Client: The target is the carrier domain of the nonribosomal peptide synthetase vlms from Lecanicillium sp.: APTTAMEKRLQNLFCQTLMLTPEEVGVNDSFFRIGGDSIAAMKLTAVARHQNLPVSAADIFRWPRLGDLAQELEQRH

The starting antibody Fv is: VH: EVQLVQSGAEVKKPGSSVKVSCKASGGTFRSLRLSWVRQAPGQGLEWMGGIYLNFGVANYAQKFQGRVTITADESTSTAYMELSSLRSEDTAVYYCARLGTYRYGGALDSWGQGTLVTVSS VL: NFMLTQPHSVSESPGKTVTISCTRSSGNIEDYYVYWYQQRPGSAPTTVIYRGDKRPSGVPDRFSGSIDSSSNSASLTISGLKTEDEADYYCQSNDYFLALKVFGGGTKLTVL

A model of the two together, with the target as the first chain:
């Protein structure tokens, strides 16, 4: 289960973008294996930009597991 | 739980267009992700394209790019697939199908009954 | 773009086990979920396996799915074959980058 603030933010973004509930999205889930694709990834980044979270579609393809993506974004400050 | 009901069979001439409807019930229309899949007589399933209703974005298989348009009308809970410049090889049953929720993540888990489109001169 | 290749037909006797293969032409099959659909004559397809190896509610446990990374293929296995299993079976997978869905060519299962 997501525990950090960044992990929880990404969980919410995954849920909003993929029409999933929080119980359906865990730290070890890959964006693409739970229903994501390039269209959904681009939509996620647009929503994230509104929240001042600088994540790109390329980031999601490179770190598709929620926990890995969260770790990368936390390191960037 | 989500039910998809399609428009009736059509007979078309080469060069014309067809617009098949897919009415959804039993769920929130705006949250649906729908695909259109066709099957020529005696042939396999062929994905044509789909629409993300929550984003209002459609995408298409390369084979159909430029000939297919997928749209939706939220007020009637109905999606449409229009195929133009029809040829005899477009004779097929056309299905709409819903992309399933978490339990069936990524599967096309509810299918319409199919619409036979016959293209003949 | 990638292709999914299935045998054209398979047959087996009631009570026996059959395996239907689905080989992905490019990209690692383990990186993409595979879905299996059953289609009886005159009917729309129904899902029998999702996410590679999971069964929807109501699908008998004699249906199972698996992945073989070494041959870059997925398999649908039906044990305890019944005459009602006679149908066409399709695998399906995705191209996440292009946001496309791809079906295999289909396999006609005959139960003799």
């Amino acid at each position: 289960a997501p525990t950090t603030a960044m992990e929880k933010r990404l969980q919410n973004l995954f849920c909003q973008t993929l029409m999933l509930t929080p119980e359906e999205v865990g730290v070890n889930d890959s964006f693409f294996r739970i229903g994501g694709d390039s269209i959904a990834a681009m939509k996620l980044t647009a929503v994230a930009r509104h929240q001042n979270l600088p994540v790109s579609a390329a980031d999601i393809f490179r770190w598709p597991r929620l926990g890995d993506l969260a770790q990368e974004l936390e390191q960037r400050h | 739980e989500v039910q998809l009901v399609q428009s009736g069979a059509e007979v078309k001439k080469p060069g014309s267009s067809v617009k098949v409807s897919c009415k959804a019930s039993g769920g929130t229309f705006r949250s649906l992700r729908l695909s259109w899949v066709r099957q020529a007589p005696g042939q396999g399933l062929e994905w044509m394209g789909g629409i993300y209703l929550n984003f209002g974005v459609a995408n298409y298989a390369q084979k159909f790019q430029g000939r297919v348009t997928i749209t939706a009308d939220e007020s009637t809970s109905t999606a449409y697939m229009e195929l133009s410049s029809l040829r005899s090889e477009d004779t097929a049953v056309y299905y709409c199908a819903r992309l399933g929720t978490y339990r069936y993540g990524g599967a096309l888990d509810s299918w319409g009954q199919g619409t036979l489109v016959t293209v003949s001169s | 773009n990638f292709m999914l290749t299935q045998p054209h037909s398979v047959s087996e006797s009631p009570g026996k086990t059959v395996t239907i293969s689905c080989t992905r032409s490019s990209g690692n099959i383990e990186d993409y979920y595979v879905y299996w659909y059953q289609q009886r004559p005159g009917s729309a397809p129904t899902t029998v396996i999702y996410r590679g190896d999971k069964r929807p509610s109501g699908v008998p446990d004699r249906f199972s799915g698996s992945i073989d990374s070494s041959s870059n293929s997925a398999s649908l296995t039906i044990s305890g074959l019944k005459t009602e299993d006679e149908a066409d079976y399709y695998c399906q997978s995705n191209d996440y980058f292009l946001a496309l869905k791809v079906f295999g060519g289909g396999t006609k299962l005959t139960v003799l």

How does it sit?

Consultant: All structures and binding changes here come from a computational model, not from measurement. H: and L: mark the antibody's heavy and light chains, each numbered sequentially; target residues have no prefix.

The target's loop residue D37 forms a salt bridge with H:R33 and a hydrogen bond with H:Y52. Nearby, helical I39 lies against H:Y52, H:F55, H:V57, H:N59 and L:A99. L:Y96 and L:F97 hydrogen-bond to S38 through their backbones.

Client: The first round swaps V to I at position H:57, beside I39, and Y to R at L:96, which rests on F32. Where does that land relative to the start?

Consultant: Far below it in predicted binding. No reliable pose emerges, so contacts cannot explain the drop.

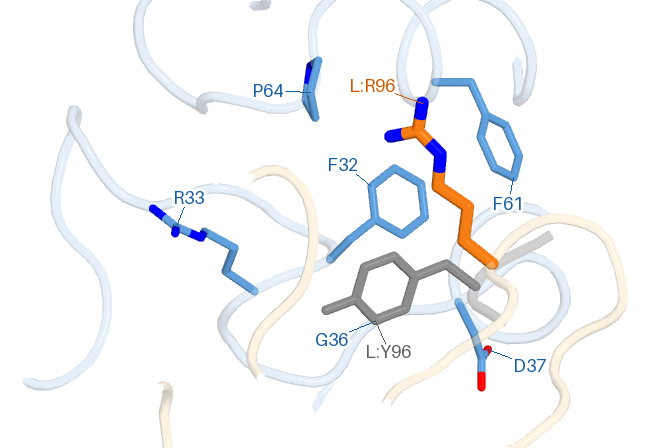
Y to R at L:96 near F32 and F61, with the old side chain gray, the new orange and target residues blue. Here and below, any dashes link polar atoms that lie close in one sampled model; some don't hold up in repeat predictions, and the text doesn't count them.

Client: Take Y to G at H:102, which contacts E24, and Y to D at L:33, which leans on target R33. What happens to affinity?

Consultant: It is predicted to rise, making this the current lead. H:G102 forms a backbone hydrogen bond with I34, and L:D33 a salt bridge with target R33. H:N54 also bonds to T17, while H:F55 and H:V57 leave I39. Charge pairing and glycine's flexibility could both help.

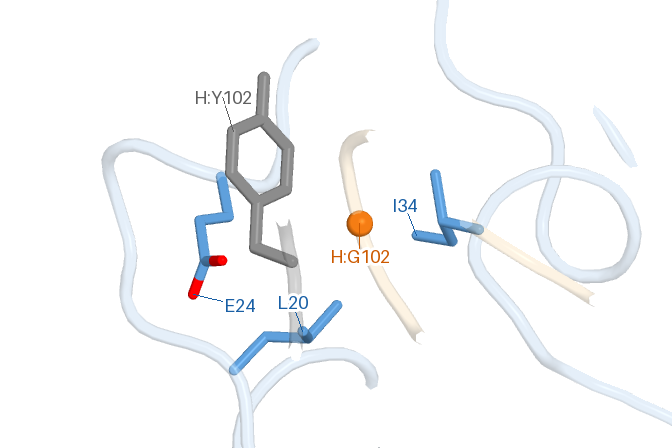
Y to G at H:102, with L20, E24 and I34.

Client: Suppose the lead acquires F to L at H:55, which covers T17, A40 and K43, and G to A at H:102, the partner of I34. Which way would binding move?

Consultant: Downward, the model suggests. H:L55 reaches only K43, and H:A102 trades the I34 bond for contact with L20. Either loss could matter.

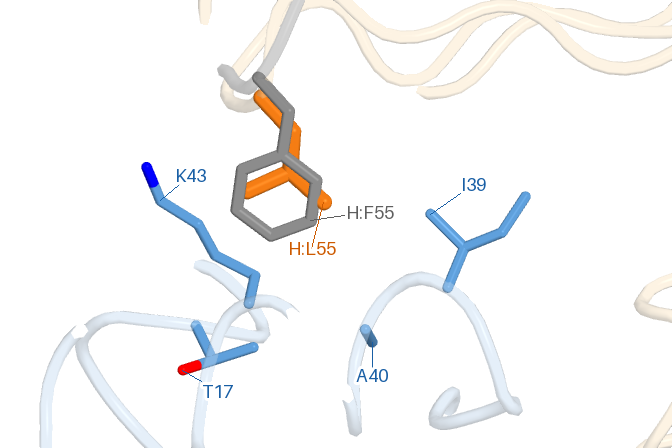
F to L at H:55, with T17, A40 and K43.

Client: Where does the lead land with G to Y at H:102, again beside I34, and Y to F at H:104, which has no stable contact?

Consultant: On par in predicted binding, so neither swap is kept. H:Y102 touches E24 and I34 without the backbone bond. That hints that L:D33 mattered more than glycine earlier, though the second swap clouds the comparison.

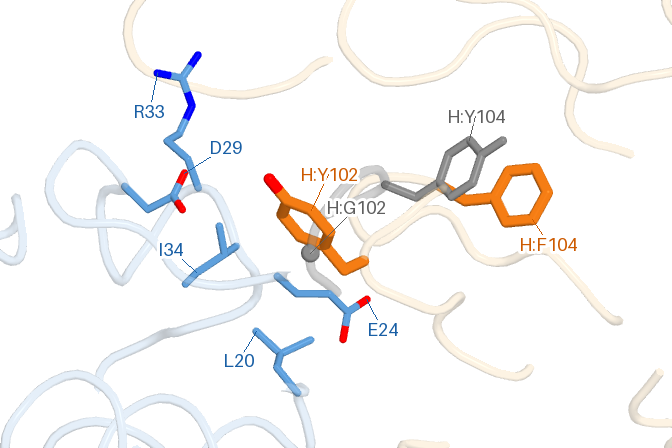
G to Y at H:102 and Y to F at H:104, with E24 and I34.

Client: What do S to W at H:31, against M19, and F to A at H:55, over T17, A40 and K43, do to affinity?

Consultant: They lower it in the model. H:W31 still meets only M19, H:A55 keeps just K43, and H:R33 loses its D37 salt bridge. Despite new contacts elsewhere, shrinking H:55 again accompanies a decline, suggesting its ring is useful.

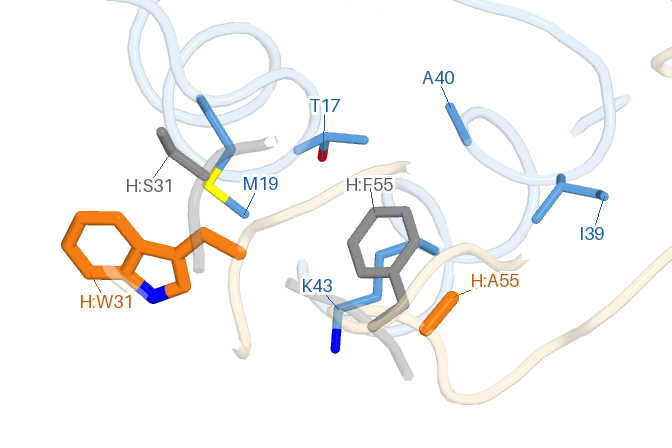
F to A at H:55 and S to W at H:31, with T17, M19 and K43.

Client: If the lead takes T to V at H:101, on L20, and D to N at L:31, which lacks a regular partner, where would binding go?

Consultant: Upward, by prediction, and both swaps join the current lead. H:V101 stays on L20, L:N31 remains unengaged, and L:R51 now touches target R33 and bonds to its backbone. Replacing threonine's hydroxyl with a methyl plausibly suits the neighboring leucine, but that swap is not isolated.

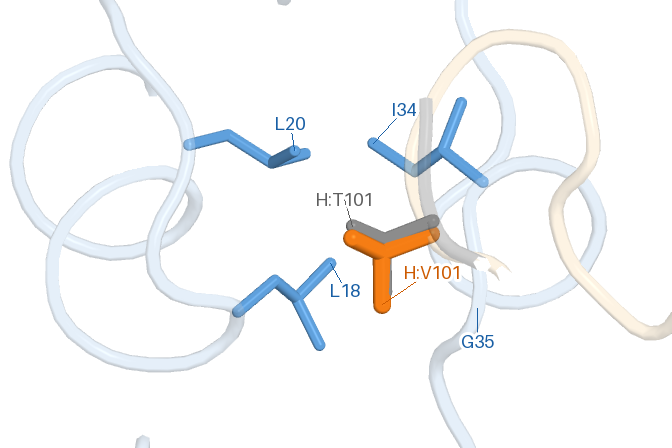
T to V at H:101, with L18, L20 and I34.

Client: This round has G to P at H:105, which grazes target R33, I34 and G35, and F to Y at L:97, on S38 and F61. Where does it land?

Consultant: Below the lead in computed binding. L:Y97 keeps both partners. H:P105 meets I34, but H:G102 and L:R51 lose their hydrogen bonds, perhaps because proline constrains the loop.

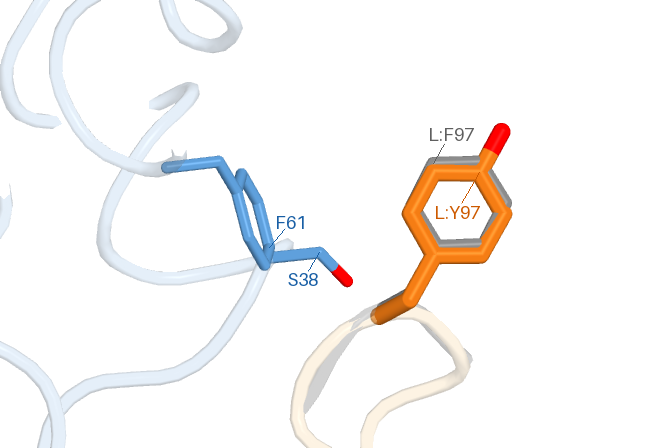
F to Y at L:97, with S38 and F61.

Client: How does affinity respond to Y to D at H:52, on D37 and I39, plus N to P at H:54, on T17 and M19?

Consultant: Predicted affinity falls sharply. H:D52 gives up the tyrosine's contacts and puts negative charge beside D37, probably repelling it. H:P54 keeps M19 but loses the T17 bond, and H:G102 loses its bond to I34.

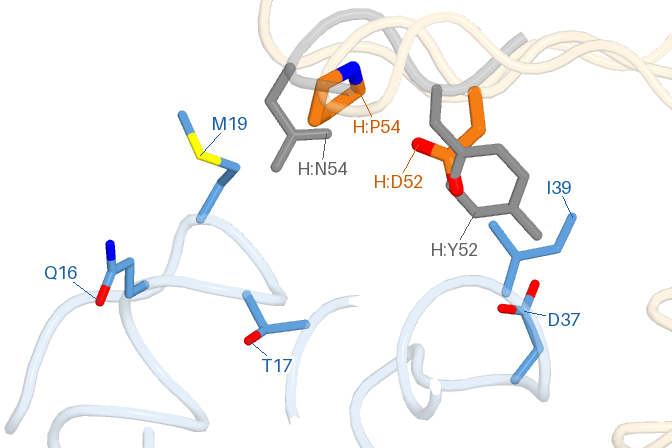
N to P at H:54 and Y to D at H:52, with T17, M19 and D37.

Client: Imagine S to T at H:31, on M19; N to Y at H:54, on T17 and M19; A to L at H:107, without a lasting contact; and K to R at L:101, just brushing D37. Which way would binding move?

Consultant: Upward, the model says, and all four enter the current lead. L:R101 forms a salt bridge with D37, H:T31 and H:Y54 lie against M19, and H:V57 regains I39. H:L107 stays unengaged, while L:R51 no longer holds its positive charge close to target R33. Better charge pairing may outweigh the lost T17 bond, though no single swap can take credit.

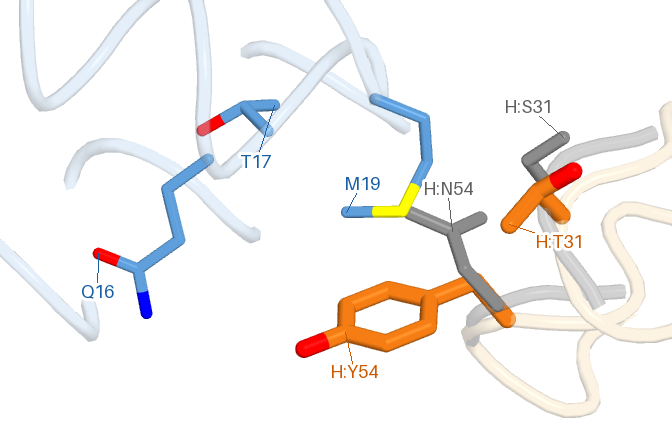
N to Y at H:54 and S to T at H:31, with T17 and M19.

Client: Where does the design land with Y to I at H:54, on M19, and G to T at H:105, which skims target R33 through G35?

Consultant: Far below the lead in predicted binding. H:I54 keeps M19, and H:T105 even adds hydrogen bonds to the I34 and G35 backbones. L:R51 again brings its charge near target R33, but the contacts do not readily explain so large a fall.

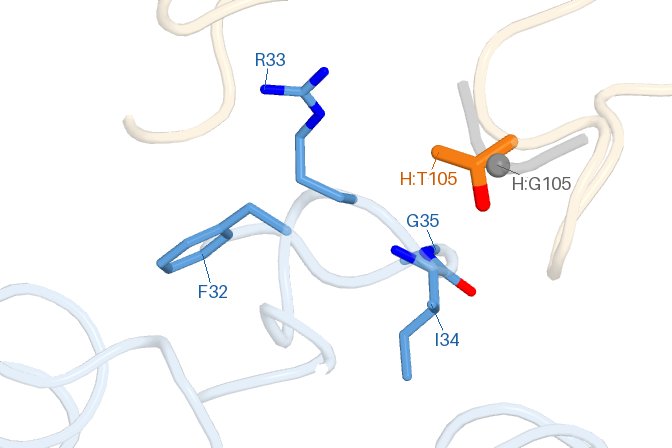
G to T at H:105, with target R33, I34 and G35.

Client: What do Y to Q at L:96, on F32 and S38, and A to L at L:99, on D37 and I39, do to affinity?

Consultant: They are expected to lower it. Both keep their partners and L:Q96 adds D37, but the L:R101 salt bridge disappears and L:D33 packs less against target R33. Crowding around D37 is one possible reason.

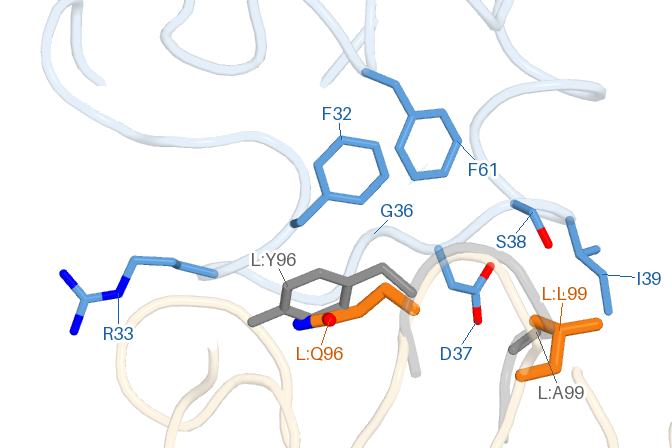
Y to Q at L:96 and A to L at L:99, with F32, D37 and I39.

Client: Suppose we combine R to W at H:33, bonded to G35; V to Y at H:57, on I39; G to S at H:105, near I34; and Y to D at L:96, on F32 and S38. Where would binding go?

Consultant: Steeply downward in the model, with no dependable pose from which to assign blame.

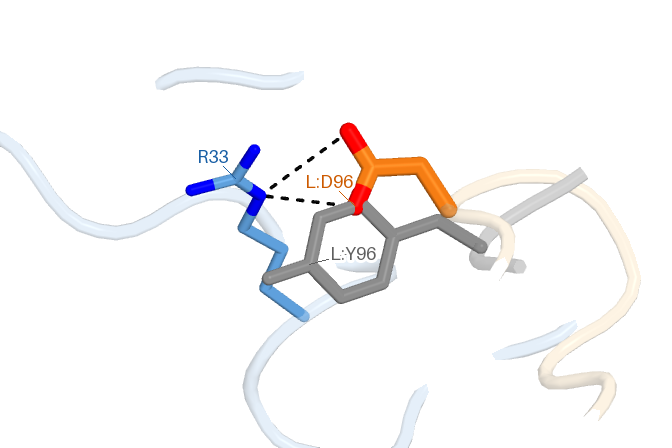
Y to D at L:96 near target R33, with the old binder overlaid on the new pose.

Client: Another round has Y to N at H:52, on D37 and I39; Y to F at H:54, on M19; G to N at H:102, bonded to I34; and Y to D at L:96, on F32 and S38. Where does it land?

Consultant: Far below the lead, by prediction. Its placement is uncertain, so lost aromatic packing is only a guess.

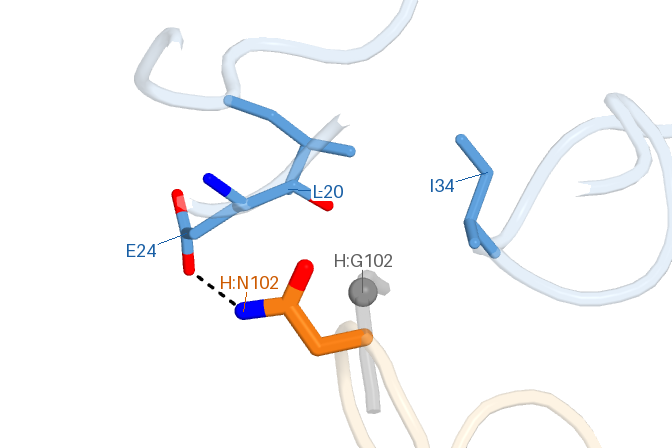
G to N at H:102, with L20, E24 and I34.

Client: What happens to affinity with R to G at H:33, bonded to G35; Y to I at H:54, on M19; R to S at L:51, bonded to target R33; and A to L at L:99, on D37 and I39?

Consultant: Computed affinity drops greatly, and no trustworthy pose remains. Removing two arginines that grip the target's backbone may contribute.

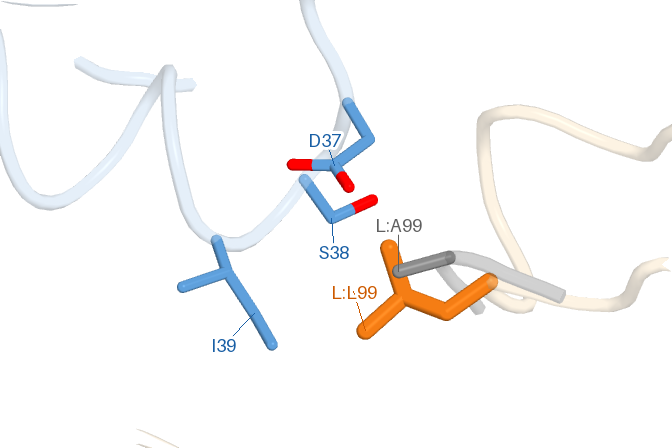
A to L at L:99, with D37, S38 and I39.

Client: If the lead acquires Y to I at H:52, on D37 and I39, and Y to R at L:96, on F32 and S38, which way would binding move?

Consultant: Far downward, the model predicts, again without a credible pose. Both tyrosines may be anchors, but their effects cannot be separated here.

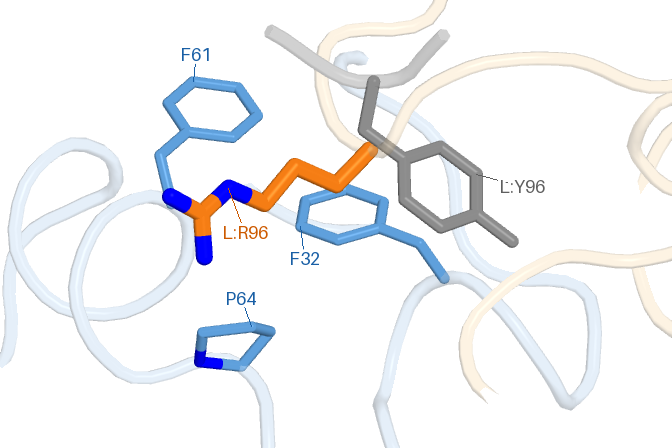
Y to R at L:96 near F32 and F61, with the old binder overlaid on the new pose.

Client: Consider R to L at H:33, bonded to G35; Y to D at H:54, on M19; R to L at L:51, bonded to target R33; and Y to D at L:96, on F32 and S38. Where does that land?

Consultant: Far below the lead in modelled binding. The aspartates keep the old partners, but both arginine hydrogen bonds vanish. The pose shifts, gaining contacts that include an H:R103 salt bridge with D29, while shedding some on M19, L20 and I39. The gains apparently cannot compensate.

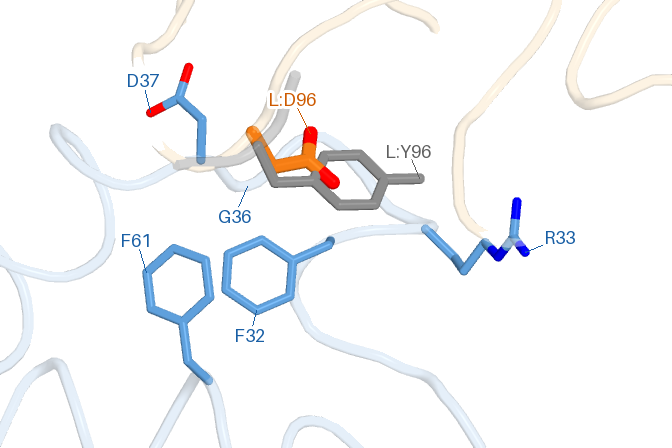
Y to D at L:96, with F32, D37 and F61.

Client: What do R to A at H:33, bonded to G35, and Y to W at H:52, on D37 and I39, do to affinity?

Consultant: They lower predicted affinity. H:W52 keeps those contacts, including the D37 hydrogen bond, and adds L18 and A40. However, H:A33 has no stable partner and H:T31 leaves M19. Losing the hold on G35 may outweigh the broader packing.

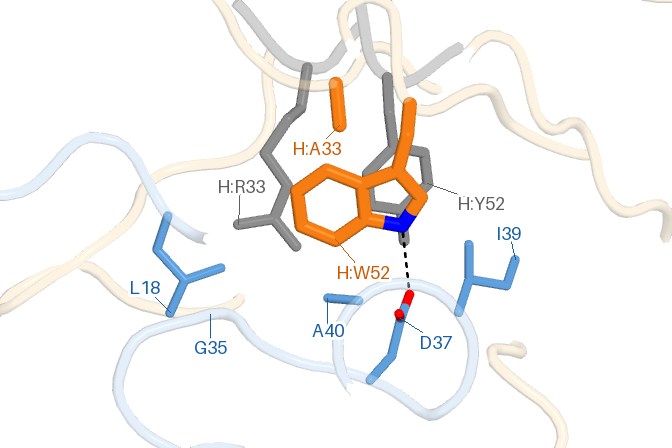
Y to W at H:52 and R to A at H:33, with L18, G35, D37 and I39.

Client: Which design is best overall?

Consultant: The lead from round nine, which also carries the swaps from rounds two and six. It is predicted to bind far better than the start, with a confidently modelled interface: VH: EVQLVQSGAEVKKPGSSVKVSCKASGGTFRTLRLSWVRQAPGQGLEWMGGIYLYFGVANYAQKFQGRVTITADESTSTAYMELSSLRSEDTAVYYCARLGVGRYGGLLDSWGQGTLVTVSS VL: NFMLTQPHSVSESPGKTVTISCTRSSGNIENYDVYWYQQRPGSAPTTVIYRGDKRPSGVPDRFSGSIDSSSNSASLTISGLKTEDEADYYCQSNDYFLALRVFGGGTKLTVL

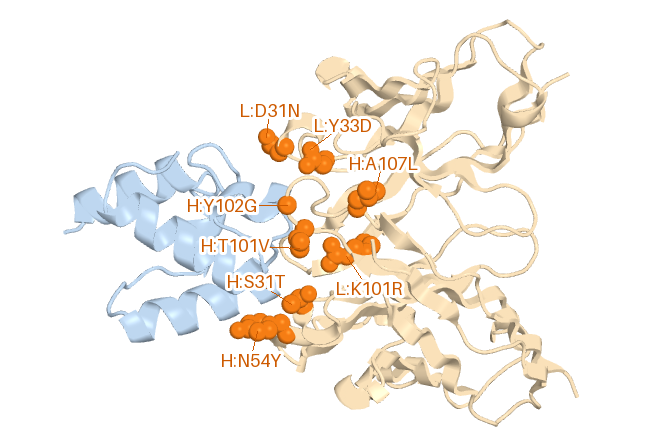
The final complex, with the target pale blue, the binder pale orange and side chains that differ from the start as orange spheres.

Client: So what does this target want?

Consultant: The predictions favor complementary charges: arginine at L:101 for D37 and aspartate at L:33 for target R33, with H:R33 and L:R51 bonding to the target's backbone. They favor aromatic rings at H:52 for D37 and I39, H:55 for T17, A40 and K43, L:96 for F32, and L:97 for F61. H:Y54 and H:V101 supply packing for hydrophobic M19 and L20.

They disfavor acid facing D37, charge at L:96, a smaller H:55, removal of H:R33, and added bulk at H:105 or L:99. Because every round combines swaps, each of these preferences remains an inference.